# Designing a minibinder for a DUF6036 family nucleotidyltransferase from Roseivirga pacifica

Target sequence: MNNLFNPDFIDFLTCFNRFGVKYILVGGYSVVLHGYPRTTGDMDLWTECSKENYGSIVRAFDCFDLPVFDMTEDNFLDTENLNVFRFGRPPVAIDLITKVTGLDFASAWNRKEVASFEGLSVNYLHLSDLKTTKLATGRPKDINDLQNLE

Starting binder: RRRMRDISLAEAARLLASGEMRLEDLEGIDFEDLPELLDALGPDIEAYSVYRRGDGYVVTIRLRDGRSYRQFVPDEDR

All structures and binding outcomes here are computed predictions, not measurements.

## Tyrosine 48 to leucine, threonine 60 to isoleucine

Problem: Is complex formation predicted to be favored or disfavored by these swaps?

Solution: Disfavored relative to the reference, the best design so far. Binder Tyr48 lies against target Phe87, Gly88 and Pro90, with a backbone hydrogen bond to Gly88, while binder Thr60 meets target Phe69. The mutant cannot be placed reliably, and either swap could be responsible.

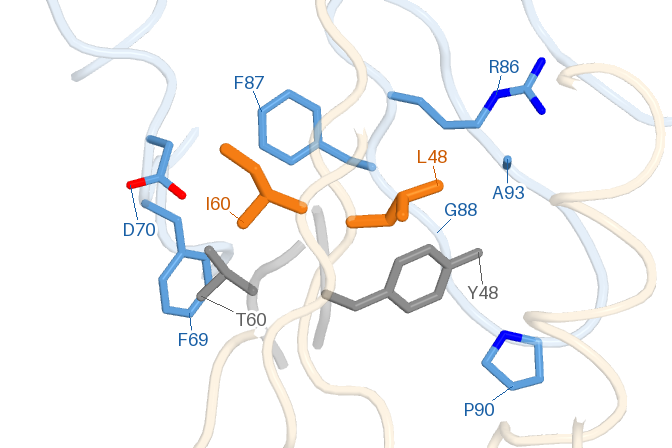
Tyrosine 48 to leucine and threonine 60 to isoleucine (old gray, new orange) near target Phe69, Phe87 and Gly88 (blue). Here and below, any dashes link polar atoms that lie close in one sampled model; a bond that most other predictions lack is treated as absent in the text.

## Tyrosine 48 to lysine, arginine 62 to phenylalanine

Problem: Can I order this mutant without expecting to lose binding?

Solution: No, predicted binding drops. Lysine puts a charge where the ring meets a largely nonpolar surface, and the binder also gives up Arg62, which rests on target Pro67 and Phe69. The mutant's placement is uncertain.

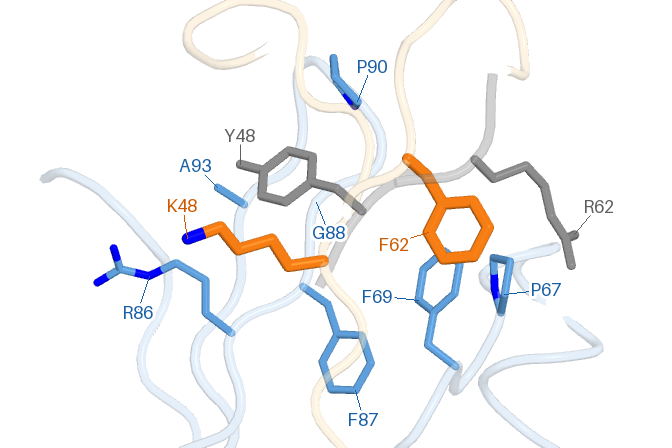
Tyrosine 48 to lysine and arginine 62 to phenylalanine, overlaid on the reference pose near target Pro67, Phe69 and Phe87.

## Tyrosine 48 to isoleucine, arginine 52 to tryptophan

Problem: Do these swaps make the modelled binder stickier?

Solution: No, it is predicted to be less sticky, with no dependable binding geometry. Binder Arg52 only grazes target Leu82, so suspicion falls on position 48, where a branched chain may replace a flat ring poorly.

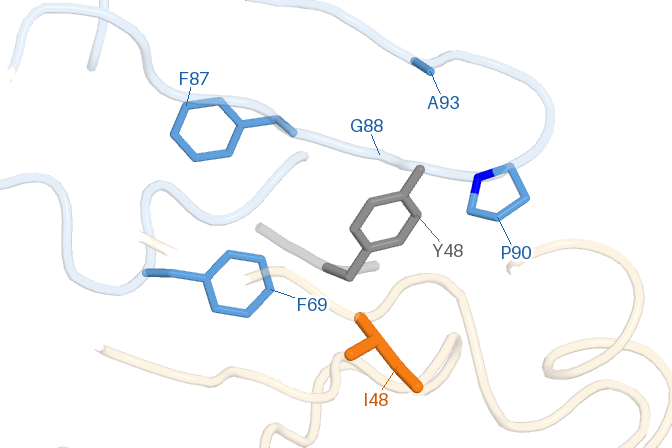
Tyrosine 48 to isoleucine, overlaid on the reference pose near target Phe87, Gly88 and Pro90.

## Valine 50 to proline, arginine 70 to glutamine

Problem: Is predicted binding preserved in this mutant?

Solution: No, it is reduced, and the pose is unresolved. Binder Val50 hydrogen-bonds to target Arg86, backbone to backbone; proline lacks an amide hydrogen and suits strands poorly. Glutamine cannot keep binder Arg70's salt bridge to target Asp70. Either loss could matter.

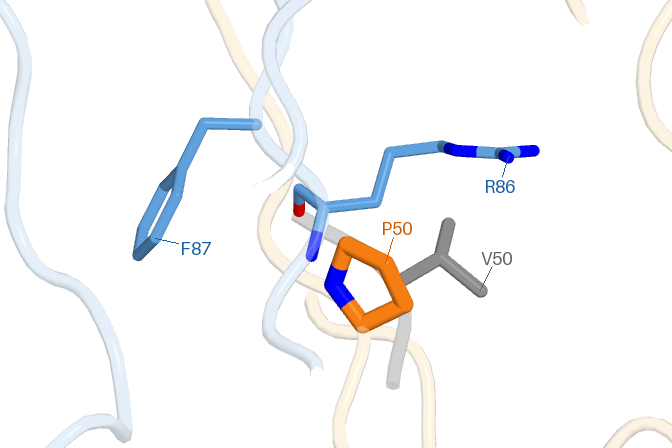
Valine 50 to proline, overlaid on the reference pose near target Arg86 and Phe87.

## Phenylalanine 31 to glutamine

Problem: Does this swap favor or disfavor the predicted complex?

Solution: Neither; it fares about the same, and the reference stays. Phe31, in the binder's second helix, leans on target Arg86. Its ring may be dispensable, though the mutant's uncertain placement weakens that inference.

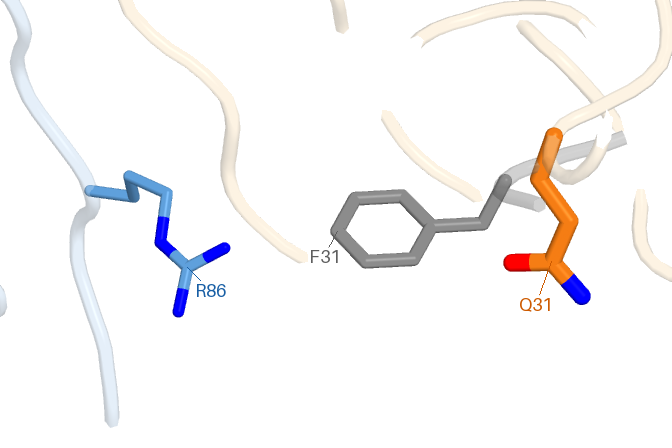
Phenylalanine 31 to glutamine beside target Arg86.

## Tyrosine 51 to arginine, arginine 62 to valine

Problem: Can I order this pair and expect to keep binding?

Solution: Yes, predicted binding holds steady, though neither swap is kept. Binder Arg51 retains tyrosine's contacts with target Asp70, Leu82 and Phe85 and adds a salt bridge to Asp70. Binder Val50 gains side contact with target Arg86, while Val62 keeps target Phe69 but loses Pro67. Gains and losses may cancel.

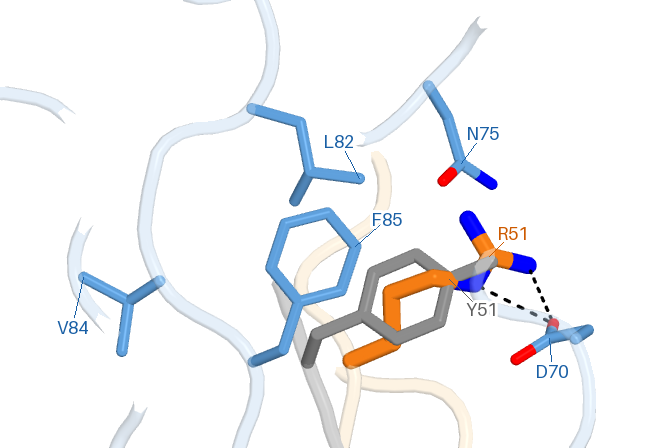
Tyrosine 51 to arginine near target Asp70, Leu82 and Phe85.

## Isoleucine 45 to threonine

Problem: Is this mutant predicted to be stickier?

Solution: No, about equally sticky, so Ile45 stays. Both side chains reach target Pro90 from a binder loop, suggesting that a smaller, more polar branched residue suffices.

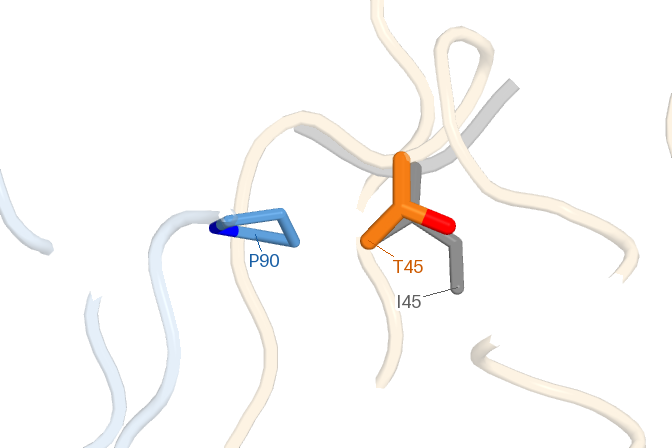
Isoleucine 45 to threonine beside target Pro90.

## Arginine 53 to tryptophan, arginine 62 to methionine

Problem: Does predicted binding survive these swaps?

Solution: Yes, essentially unchanged, and the reference stands. Binder Trp53 settles against target Leu82, whereas arginine only brushes Leu82 and Asn75. Binder Met62 keeps the contacts with target Pro67 and Phe69, so a positive charge seems unnecessary there.

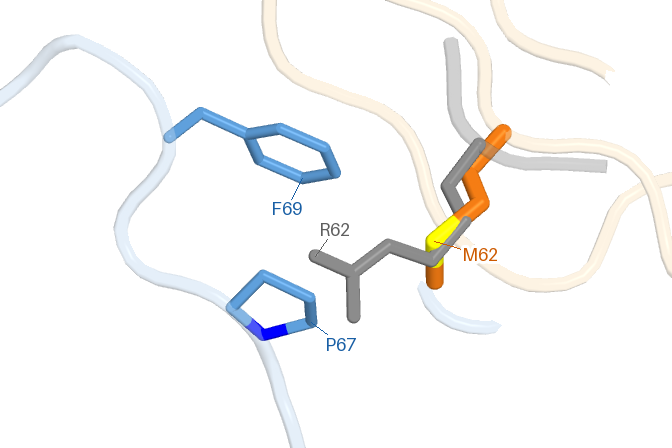
Arginine 62 to methionine near target Pro67 and Phe69.

## Tyrosine 48 to phenylalanine, serine 49 to aspartate

Problem: Is the modelled complex favored or disfavored by this pair?

Solution: Disfavored, with no trustworthy pose. Position 48 loses only a hydroxyl, but binder Ser49 sits against target Phe69 and Phe87, where burying a charge would be costly. Aspartate is the likelier culprit, though it is not tested alone.

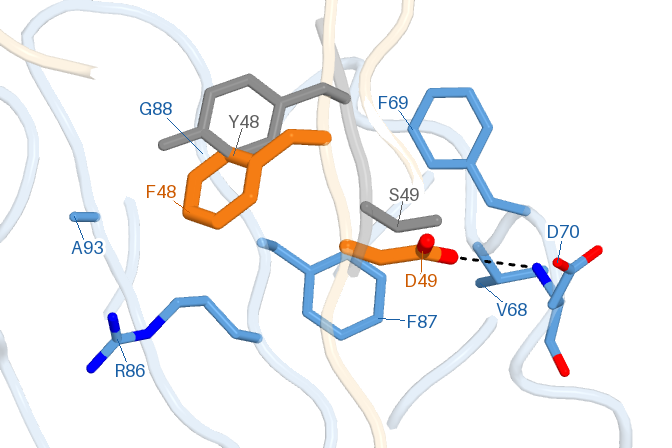
Tyrosine 48 to phenylalanine and serine 49 to aspartate near target Phe69, Phe87 and Gly88.

## Threonine 60 to serine, leucine 63 to phenylalanine

Problem: Can I order this mutant without expecting weaker binding?

Solution: Yes, predicted binding improves, and it becomes the reference. In the binder's second strand, Ser60 still meets target Phe69 despite losing a methyl group, and neither residue at 63 makes lasting target contact. The contacts do not explain the gain.

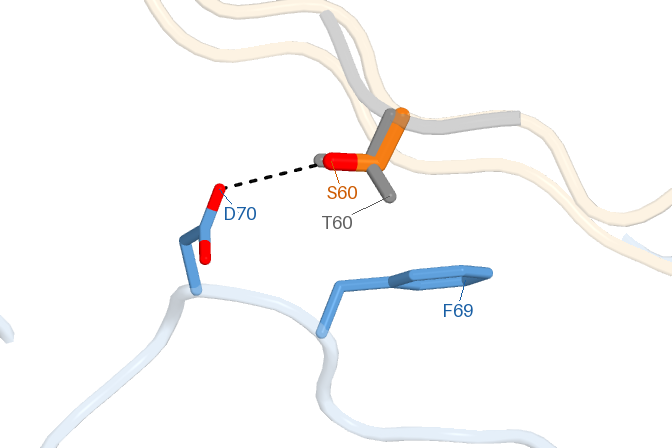
Threonine 60 to serine near target Phe69 and Asp70.

## Phenylalanine 31 to tyrosine, glycine 42 to alanine

Problem: Do these swaps make the binder stickier in the prediction?

Solution: Yes, stickier, and both carry forward. Binder Ala42 rests against target Pro90, which glycine hardly reaches, and alanine also suits a helix better. Position 31 now has no steady target contact with either ring. Alanine offers the clearer explanation, without being isolated.

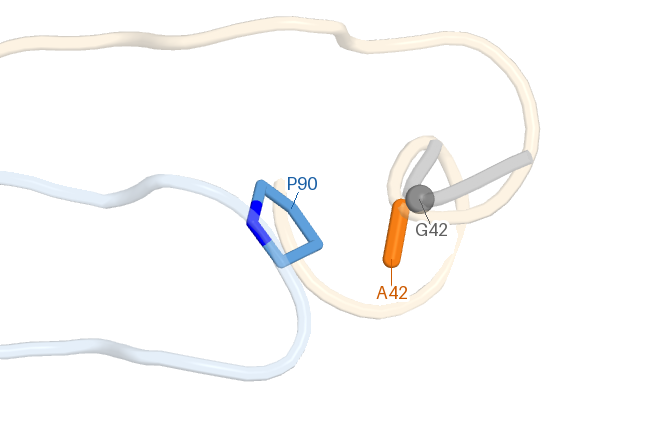
Glycine 42 to alanine beside target Pro90.

## Alanine 42 to valine, arginine 62 to glutamate

Problem: Is modelled binding preserved with this pair?

Solution: No, it is reduced. Binder Val42 still meets target Pro90, but valine is less comfortable in helices. Position 62 trades target Pro67 for Phe69 and brings negative charge toward an acidic loop. Either might outweigh the easing of repulsion between binder Glu46 and target Asp65.

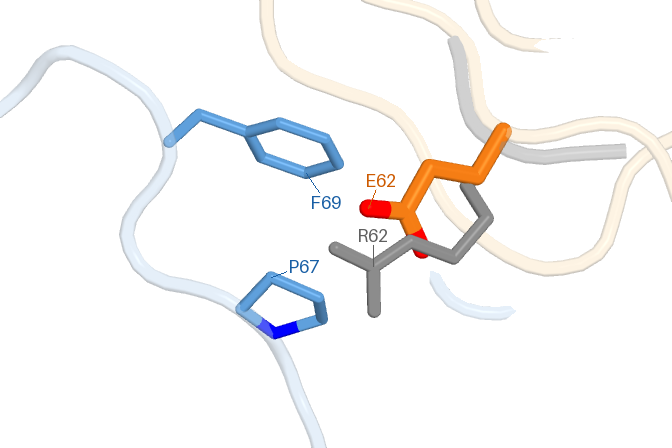
Arginine 62 to glutamate near target Pro67 and Phe69.

## Proline 35 to leucine, aspartate 55 to arginine

Problem: Do these swaps favor or disfavor predicted complex formation?

Solution: They favor it, giving a new reference. Binder Leu35 lies against target Arg86, which proline only skims, and binder Val50 now nestles there too. Arginine's hydrocarbon stem plausibly welcomes nonpolar neighbors. Binder loop position 55 forms no stable contact either way, but may contribute indirectly.

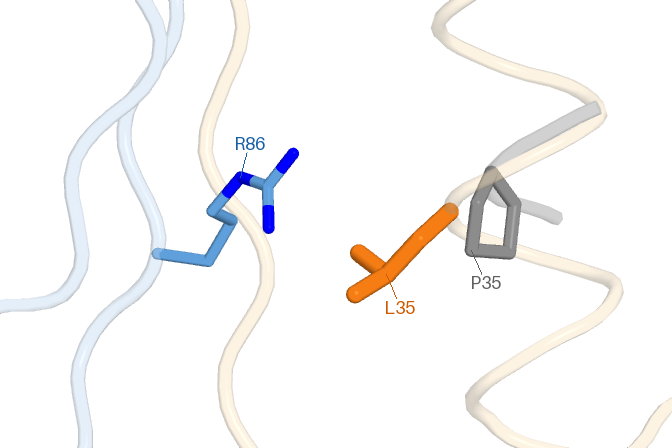
Proline 35 to leucine beside target Arg86.

## Leucine 35 to histidine, arginine 64 to tryptophan

Problem: Can I order these swaps and expect binding to hold?

Solution: No, predicted binding falls. Binder His35 keeps contact with target Arg86 and adds a hydrogen bond, but Val50's side contact there disappears, as does binder position 64's faint touch on target Pro90. An added hydrogen bond does not guarantee improvement.

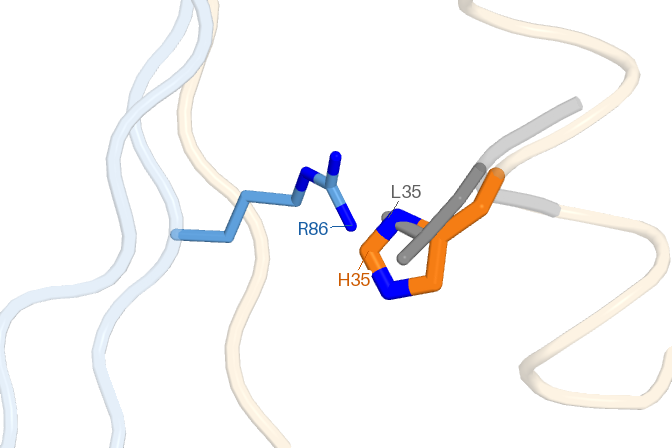
Leucine 35 to histidine beside target Arg86.

## Glycine 28 to alanine

Problem: Does this swap make the modelled binder stickier?

Solution: Yes, stickier, and Ala28 joins the reference. Neither residue has steady target contact, so the interface offers no explanation. Alanine may stiffen this binder loop.

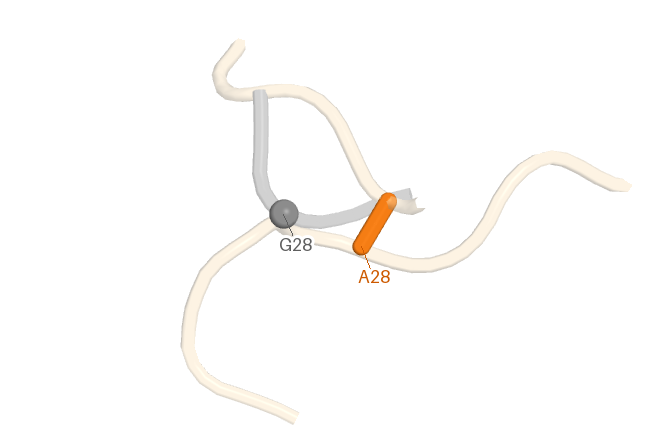
Glycine 28 to alanine, with no target residue close enough to draw.

## Aspartate 77 to glutamate

Problem: Is predicted binding preserved after this swap?

Solution: Yes, essentially preserved, and Asp77 stays. The swap keeps the charge in the binder's tail, where neither residue holds on to the target.

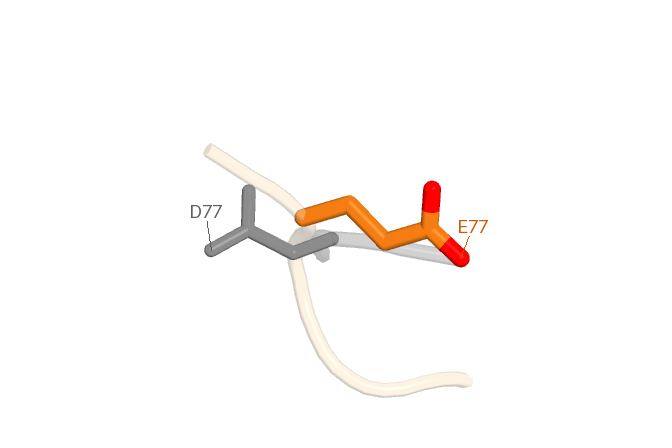
Aspartate 77 to glutamate, with no target residue nearby.

## Alanine 42 to tyrosine, serine 49 to tryptophan

Problem: Is the computed complex favored or disfavored by these swaps?

Solution: Strongly disfavored, and the binder has no reliable placement. Ala42 fits against target Pro90, and Ser49 against target Phe69 and Phe87. Large rings probably overcrowd one or both sites.

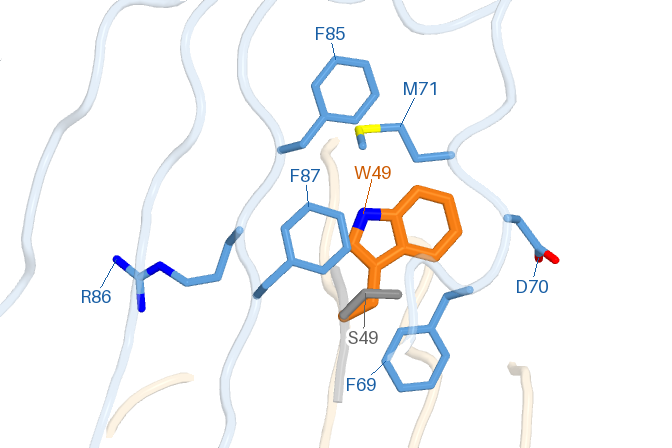
Serine 49 to tryptophan near target Phe69, Phe85 and Phe87.

## Tyrosine 48 to threonine, arginine 70 to lysine

Problem: Can I order this pair without expecting a loss of binding?

Solution: No, predicted binding declines. Binder Lys70 preserves the salt bridge to target Asp70. Binder Thr48 keeps the backbone bond to target Gly88 and adds a side-chain one, but loses the ring's fit against Phe87 and Gly88, the likelier cost. Binder Val50 also loses side contact with target Arg86.

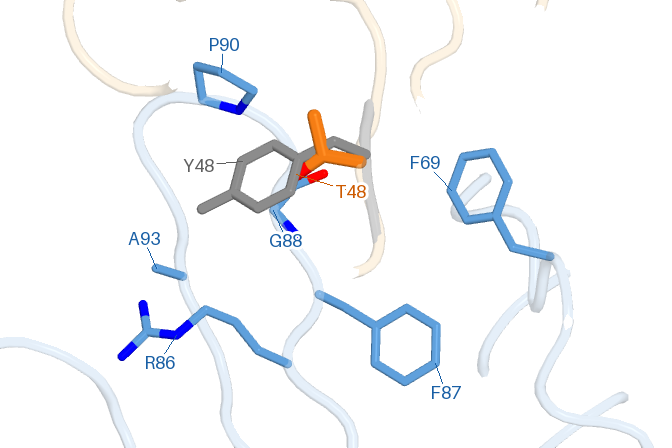
Tyrosine 48 to threonine near target Phe87, Gly88 and Pro90.

## Leucine 35 to valine, tyrosine 51 to methionine

Problem: Is this mutant stickier in the model?

Solution: No, about equally sticky, so the reference stays. Binder Val35 still meets target Arg86, although Val50's side contact lapses. Binder Met51 keeps target Asp70, Leu82 and Phe85 and adds Met71, suggesting that a flexible chain can replace this ring.

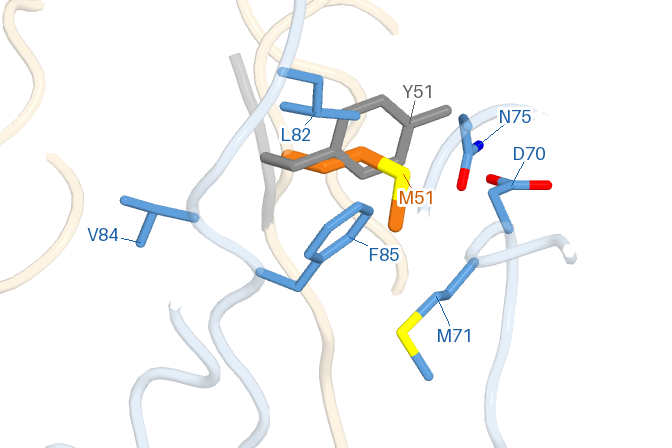
Tyrosine 51 to methionine near target Asp70, Met71, Leu82 and Phe85.

## What the predictions favor

The best design carries Ala28, Tyr31, Leu35, Ala42, Arg55, Ser60 and Phe63. Its predicted binding is far better than the start's, with a confidently modelled interface.

Final binder: RRRMRDISLAEAARLLASGEMRLEDLEAIDYEDLLELLDALAPDIEAYSVYRRGRGYVVSIRFRDGRSYRQFVPDEDR

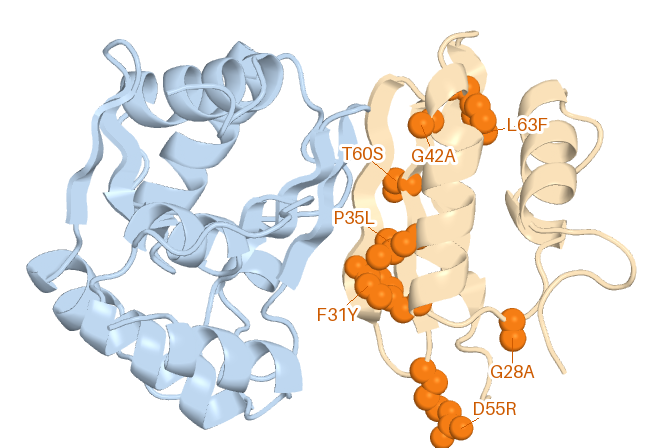
The final complex, target pale blue and binder pale orange, with changed side chains as orange spheres.

The predictions favor a binder strand whose backbone pairs with target Gly88 and Arg86 through Tyr48 and Val50. Keep that tyrosine against target Phe87: every mutant replacing it fares worse, although each carries another swap. Keep Ala47 by target Pro67 and Phe69, and small, uncharged residues at binder positions 49 and 60 against Phe69. Position 51 accepts tyrosine, arginine or methionine over target Leu82 and Phe85.

Around that strand, the models favor leucine or valine at binder position 35 against target Arg86, alanine at 42 and isoleucine or threonine at 45 against Pro90, and a positive charge at 70 for target Asp70. Away from the interface, Ala28 helps.

The combined swaps suggest avoiding proline at binder position 50, bulk at 42 or 49, histidine at 35, and negative charge at 49 or 62.